The target is the putative beta-lactamase-inhibitor-like PepSY-like domain-containing protein from Flavobacteriaceae.

Target sequence: MKNKKLATVALTVLGAFTVFAQDINPNDVPVNLKQNFKQNYPQASDIEWEMNGQAYKVEFDANRQEYEIWYATDGNITKTEQEMTEADLPQTIKTVIADNYLGYKVDSVEKTIENGDITYKVELEKGWNDEKEVVFDENGKVLSEIID

Starting nanobody, numbered sequentially along the chain: QVQLQESGGGLVMTGGSLRLSCAVSGRTSSVGAVAWFRQAPGKEREFVSGMILLTDATYSADSVKDRFTISRDKTKNTVYLQMNSLKPEDTAVYYCAAQTWTKNLPYQVEENMDYWGQGTQVTVSS

This is the structural model for those sequences.
Amino acid sequence: MKNKKLATVALTVLGAFTVFAQDINPNDVPVNLKQNFKQNYPQASDIEWEMNGQAYKVEFDANRQEYEIWYATDGNITKTEQEMTEADLPQTIKTVIADNYLGYKVDSVEKTIENGDITYKVELEKGWNDEKEVVFDENGKVLSEIID
Amino acid sequence: QVQLQESGGGLVMTGGSLRLSCAVSGRTSSVGAVAWFRQAPGKEREFVSGMILLTDATYSADSVKDRFTISRDKTKNTVYLQMNSLKPEDTAVYYCAAQTWTKNLPYQVEENMDYWGQGTQVTVSS
């Protein structure tokens, strides 16, 4: 989560845009947003605020795990991300990995909640140079797969 | 929709303990915070203890923070309120309430809660 890079290169006749997340000074974050965050997450550490377009994102550690919270301009939460381990995956997803990704190991897991939908982004590796990024819904259905 | 069901209330002697349960059902993934409120006869409903489900961070009212502990069992979608060293002034109907995960408002304020249980009676006798 921390040090995540947004690097999008698209070559078109009309050009392409990338919106880069930028760390910002805590004093530039709306006061009510910071106050509500501190009240709800009093044990958060390594707090980094970023501006992404006209919205804010906070990255932080709590309970030995990494979290991200995305805020809309009205202050409501639009997205959360949490890094977790293979052990934390739903059993249905573990079964799909074992059955359909033979020989792959789970390198990392990121749980996302957005618009009431839960997804798990799983980075799988096999051997030296075989890596896949697979996104599952909470029931183990593959939503996307990127081979690297 | 989210449904909340409290249980575990009852009659207990001063100094005793009770554990309240709040079973969360329906669209449980939409719940971002769970809090307990209580209302004694003739009094306004007041905040007792609450939890942010993303990180399990908790907060309890000063009057109970040394005696009450909120916790949860993720596998059962259940939030607990452990009440120790109970006093007669703890006598009240205890309500479980939930706030959706998108709401970035204090869960200590009852007007910010989206769903409510029916309440469970706790009576502490001398």

All structures and outcomes here are predicted rather than measured, and real binding may differ.

## Mutant 1

The binder changes are I52F, T102D and L105V. In CDR2, I52 rests against target N40 and Y41. In CDR3, T102 hydrogen-bonds backbone to backbone with target I77, and L105 grazes N40.

The combination is predicted to be detrimental to binding. D102 keeps the backbone bond, but F52 loses Y41 and binder N104 loses I77. The phenyl ring may fit poorly, though its effect is not isolated.

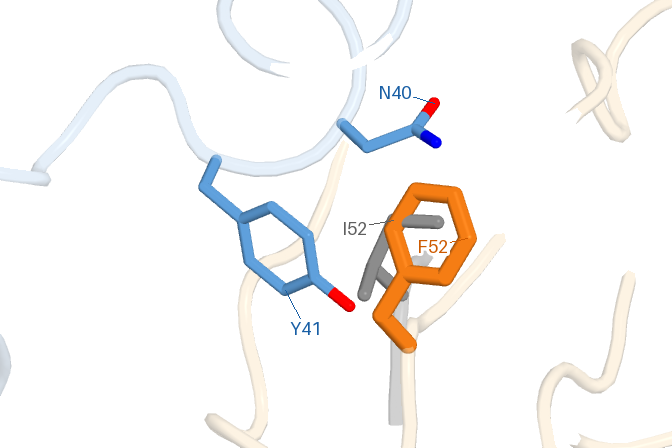
I52F beside target N40 and Y41, with the old side chain gray, the new one orange and target residues blue. Throughout, dashed lines are the polar contacts of just the one model drawn; the discussion ignores those that don't recur across predictions.

## Mutant 2

Next come L54Y, N104L and P106N. Binder L54 nestles among target Y41, Y67, I69 and T80. N104 touches target Y71 and I77 and hydrogen-bonds to N36 and G75, while P106 lies against Q39.

In simulations, this mutant binds far less favorably than the starting design. It cannot be placed reliably on the target, so the responsible change is unclear.

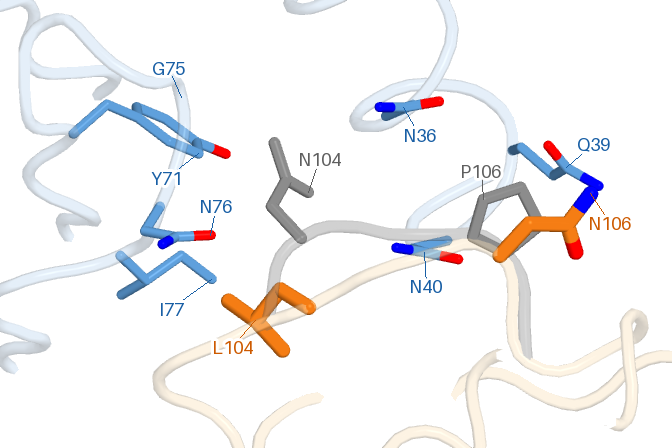
N104L and P106N overlaid on the earlier pose, near target N36, Q39 and Y71.

## Mutant 3

This mutant carries S30D, N104E and M113L. Of these binder positions, only N104 steadily touches the target, at N36, Y71, G75 and I77.

Between this mutant and the starting design, the better predicted binder is the mutant, and all three changes are kept. E104 packs against target L33, N36, F37 and Y71, retains its backbone bond to N36, and hydrogen-bonds to N40 and Y71. D30 and L113 make no lasting contact, so glutamate's longer reach is the likeliest explanation, although it is not tested alone.

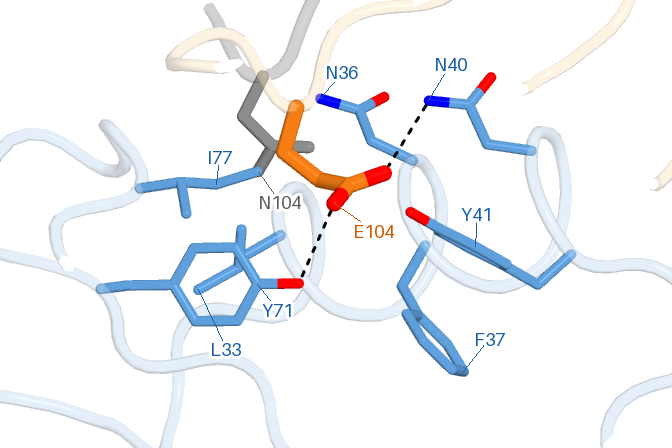
N104E among target L33, N36, F37, N40 and Y71.

## Mutant 4

The changes are I52L, T55L and L105F. Binder I52 touches target N40 and Y41, and T55 sits against Y41, F60, A62 and Y67, with a backbone bond to N63. The L105 backbone now bonds to N40.

Together they are predicted to destabilize the complex greatly, and no dependable pose emerges. Extra bulk at 55 or 105 may be hard to accommodate.

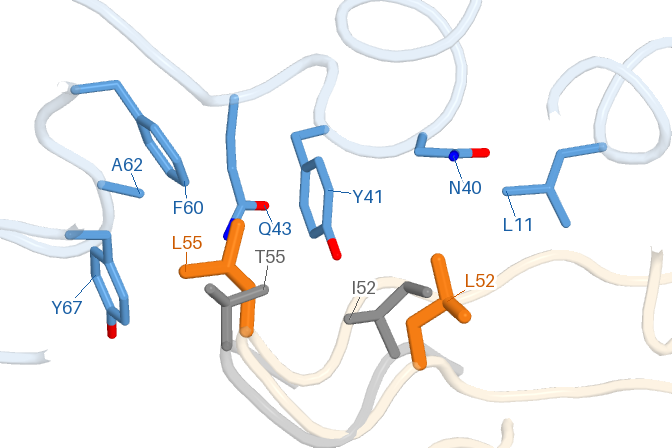
T55L and I52L near target N40, Y41, F60 and Y67.

## Mutant 5

L105N alters a CDR3 residue that holds target N40 through a backbone hydrogen bond.

Should the binder carry it, predicted affinity falls sharply, and the pose becomes uncertain. Asparagine could make the same backbone bond, so the contacts do not explain this. Perhaps leucine helps shape the loop.

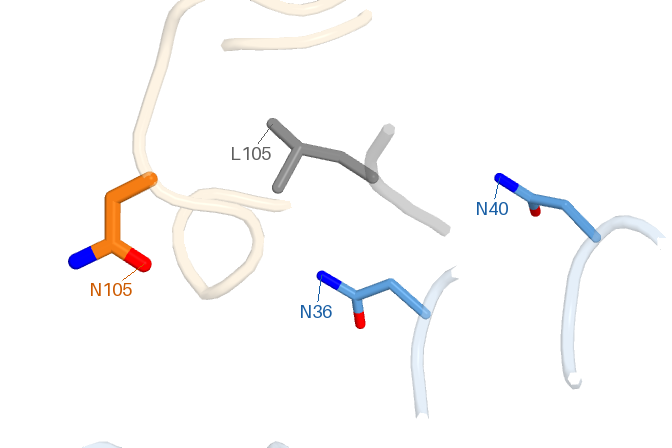
L105N overlaid on the earlier pose, beside target N36 and N40.

## Mutant 6

T100S removes a methyl group from a CDR3 residue with no steady target contact.

Relative to the best design so far, the modelled interaction is stronger, and the change is kept. S100 makes no lasting contact either, so any benefit is presumably indirect.

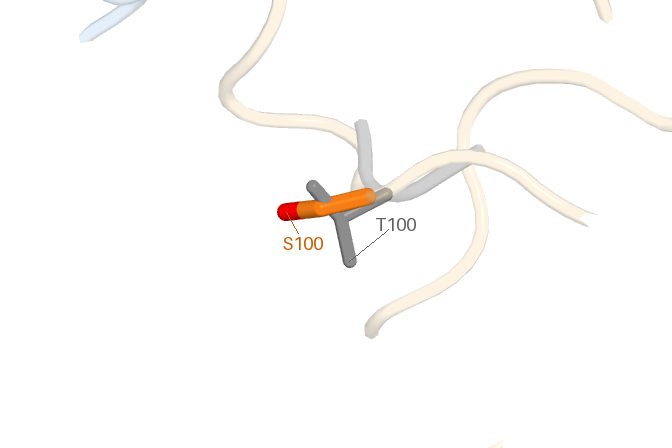
T100S, with no target residue close enough to draw.

## Mutant 7

P106V replaces the CDR3 proline lying against target N36 and Q39.

The change is predicted to be highly detrimental. V106 loses those contacts, and binder E104 loses L33, F37 and its backbone bond to N36. A new salt bridge from binder R27 to target D117 does not compensate. Proline's rigid ring probably sets this stretch of loop against the target helix.

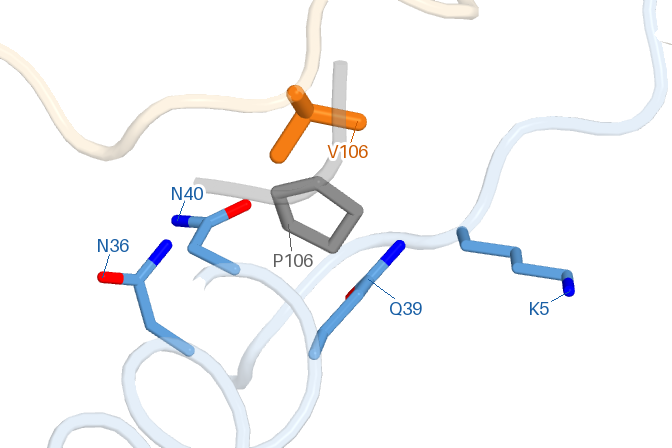
P106V near target N36, Q39 and N40.

## Mutant 8

L54V shortens the CDR2 side chain that sits among target Y41, Y67, I69 and T80.

In simulations, it binds far less favorably than the best design so far, without a trustworthy pose. Valine is also hydrophobic, but probably too short to fill this largely nonpolar patch.

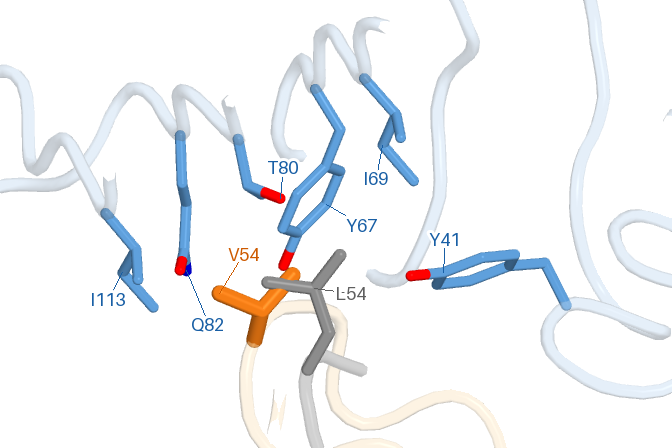
L54V among target Y41, Y67, I69 and T80.

## Mutant 9

Here the changes are T55V, T58V and Y107D. Binder T55 touches target Y41, F60 and Y67 and bonds to N63. T58 has no steady contact, and Y107 brushes N40.

The best design so far is by far the better predicted binder. The mutant has no reliable placement, and lost hydroxyls cannot be disentangled from the added charge.

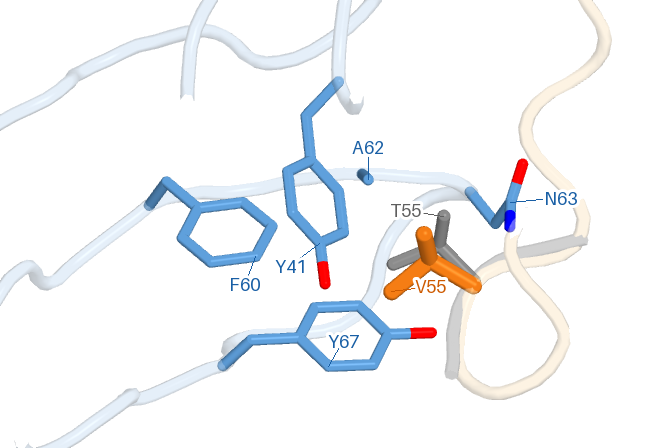
T55V overlaid on the earlier pose, near target Y41, F60, N63 and Y67.

## Mutant 10

T102P, E104V and L105Y all fall in CDR3. The backbones of T102 and L105 bond to target I77 and N40, respectively, while E104 packs around L33 and F37 and bonds to N36, N40 and Y71.

The set is predicted to destabilize the complex severely, leaving the pose unresolved. Proline lacks a backbone NH and valine lacks a carboxylate, so either could cost hydrogen bonds.

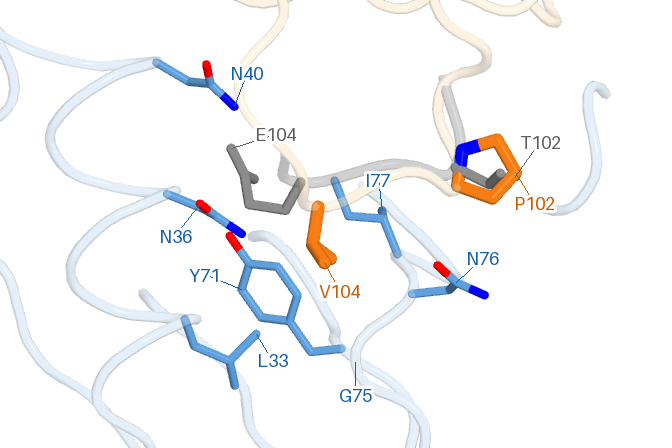
E104V and T102P near target N36, N40, Y71 and I77.

## Mutant 11

This mutant combines I52M, K103Y and E104D. Binder I52 touches target N40 and Y41, K103 skims I77, and E104 reaches L33, N36, F37, N40 and Y71.

With these changes, expected affinity drops steeply. M52 keeps both contacts and Y103 remains peripheral. D104 loses L33, F37 and the bonds to N40 and Y71, suggesting that charge without length is insufficient. Binder L54 also loses Y41, and Q108 its bond to target Q39.

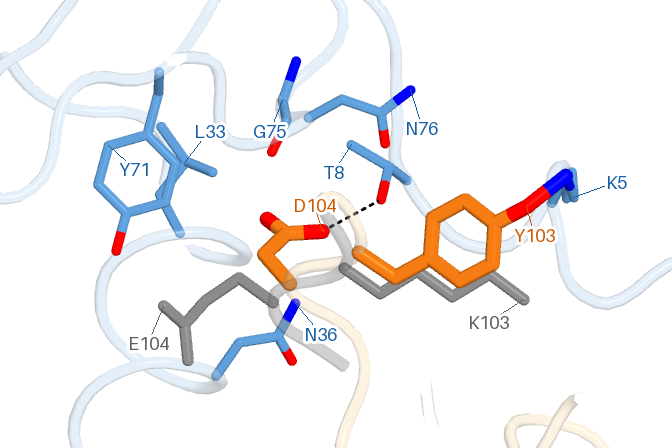
E104D and K103Y near target L33, N36, Y71 and N76.

## Mutant 12

The changes are I52Y, T55A and T102S. Binder I52 and T55 both touch target Y41, T55 also meets F60, Y67 and N63, and T102 pairs with the I77 backbone.

The modelled interaction is much weaker, and the binder shifts. S102 keeps the backbone bond, but Y52 loses Y41, A55 loses F60, and binder E104 moves from L33 and N36 to Y41. As with F52, an aromatic ring may be a poor fit.

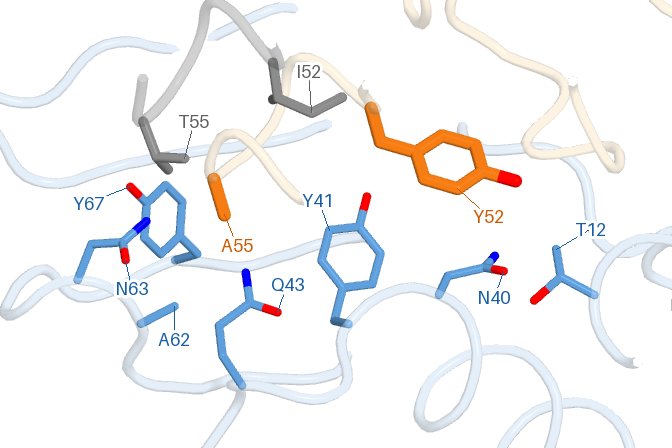
T55A and I52Y near target N40, Y41, N63 and Y67.

## Mutant 13

V31A in CDR1 joins Q99M and V109D in CDR3. None of the old side chains steadily touches the target.

The trio is predicted to be beneficial and is carried forward. The new residues also stay clear of the target, but binder R27 gains a salt bridge to target D117 and a hydrogen bond to the N115 backbone. The loops may settle differently, though no single change can be credited.

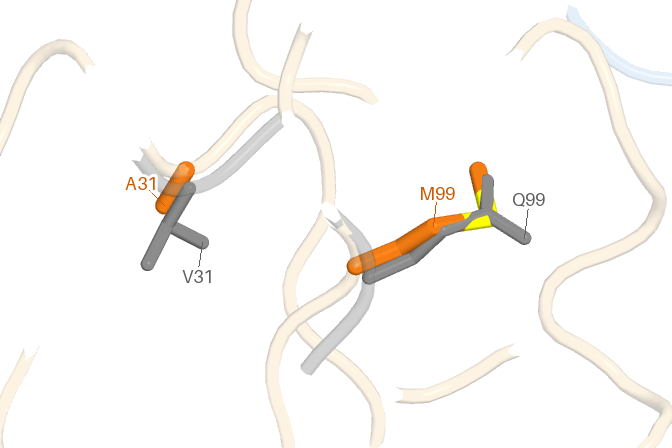
V31A and Q99M, with no target residue close enough to draw.

## Mutant 14

K103W replaces a CDR3 lysine that only skims target I77.

In simulations, it binds far less favorably than the best design so far and finds no convincing pose. The old contact explains little; a bulky ring may crowd the interface or disturb the loop.

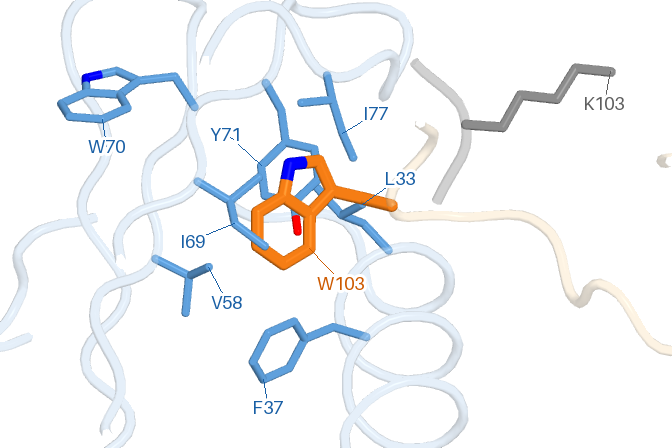
K103W overlaid on the earlier pose, near target F37, Y71 and I77.

## Mutant 15

W101Y changes the CDR3 tryptophan spanning target I77 to K79 and I113 to G116.

Neither this mutant nor the best design so far is clearly the better predicted binder, and tryptophan stays. Y101 keeps only I113, so the broad tryptophan footprint may matter less than it appears.

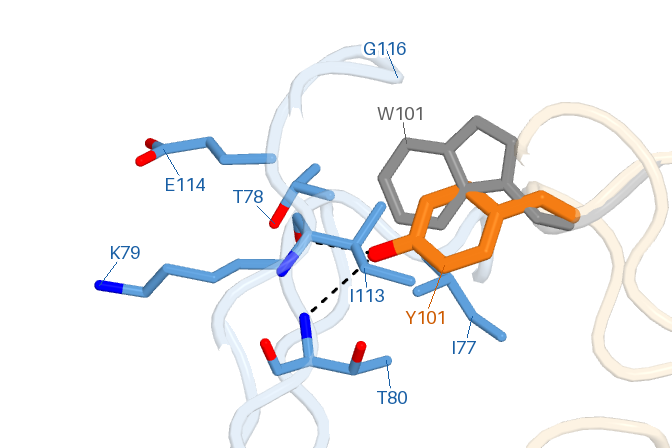
W101Y near target I77, K79, I113 and G116.

## Mutant 16

I52V trims the CDR2 residue against target N40 and Y41.

Predicted stability is about unchanged, and isoleucine stays. V52 keeps both contacts, suggesting that a smaller beta-branched side chain suffices.

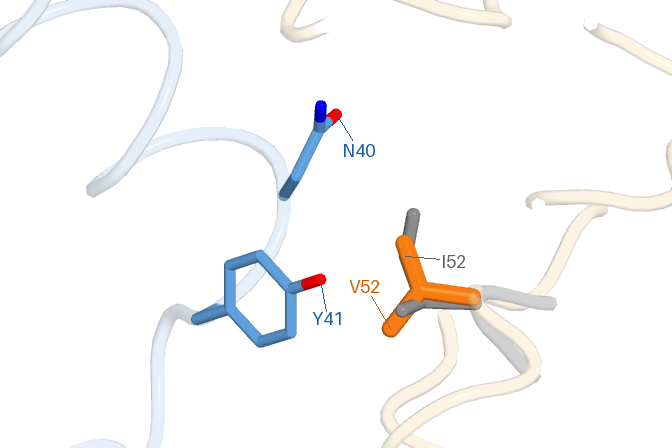
I52V beside target N40 and Y41.

## What the predictions favor

The best design overall is mutant 13, carrying S30D, V31A, Q99M, T100S, N104E, V109D and M113L. It is predicted to bind far better than the start.

Final sequence: QVQLQESGGGLVMTGGSLRLSCAVSGRTSDAGAVAWFRQAPGKEREFVSGMILLTDATYSADSVKDRFTISRDKTKNTVYLQMNSLKPEDTAVYYCAAMSWTKELPYQDEENLDYWGQGTQVTVSS

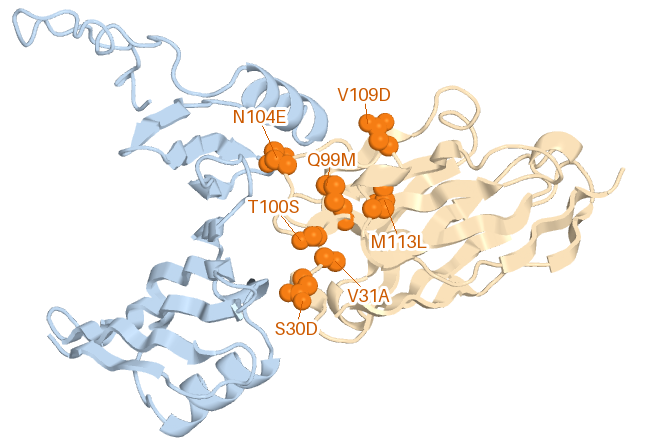
The final complex, target pale blue and binder pale orange, with changed side chains as orange spheres.

In CDR2, the predictions favor leucine at 54 and threonine at 55 against the target's aromatic patch around Y41 and Y67, with isoleucine or valine at 52. In CDR3, they favor a glutamate at 104 long enough to reach target N40 and Y71, followed by L105 and P106 along the target helix. Binder T102 pairs with the I77 backbone, Q108 bonds to Q39, and either tryptophan or tyrosine serves at 101. From CDR1, R27 adds a salt bridge to target D117. Loop positions without target contacts can also help, as S100 does.

The clearest changes to avoid, each tested alone, are L54V, K103W, L105N and P106V. Aromatics at 52 and replacements of T55 or E104 also look unfavorable, though that evidence comes only from combined changes.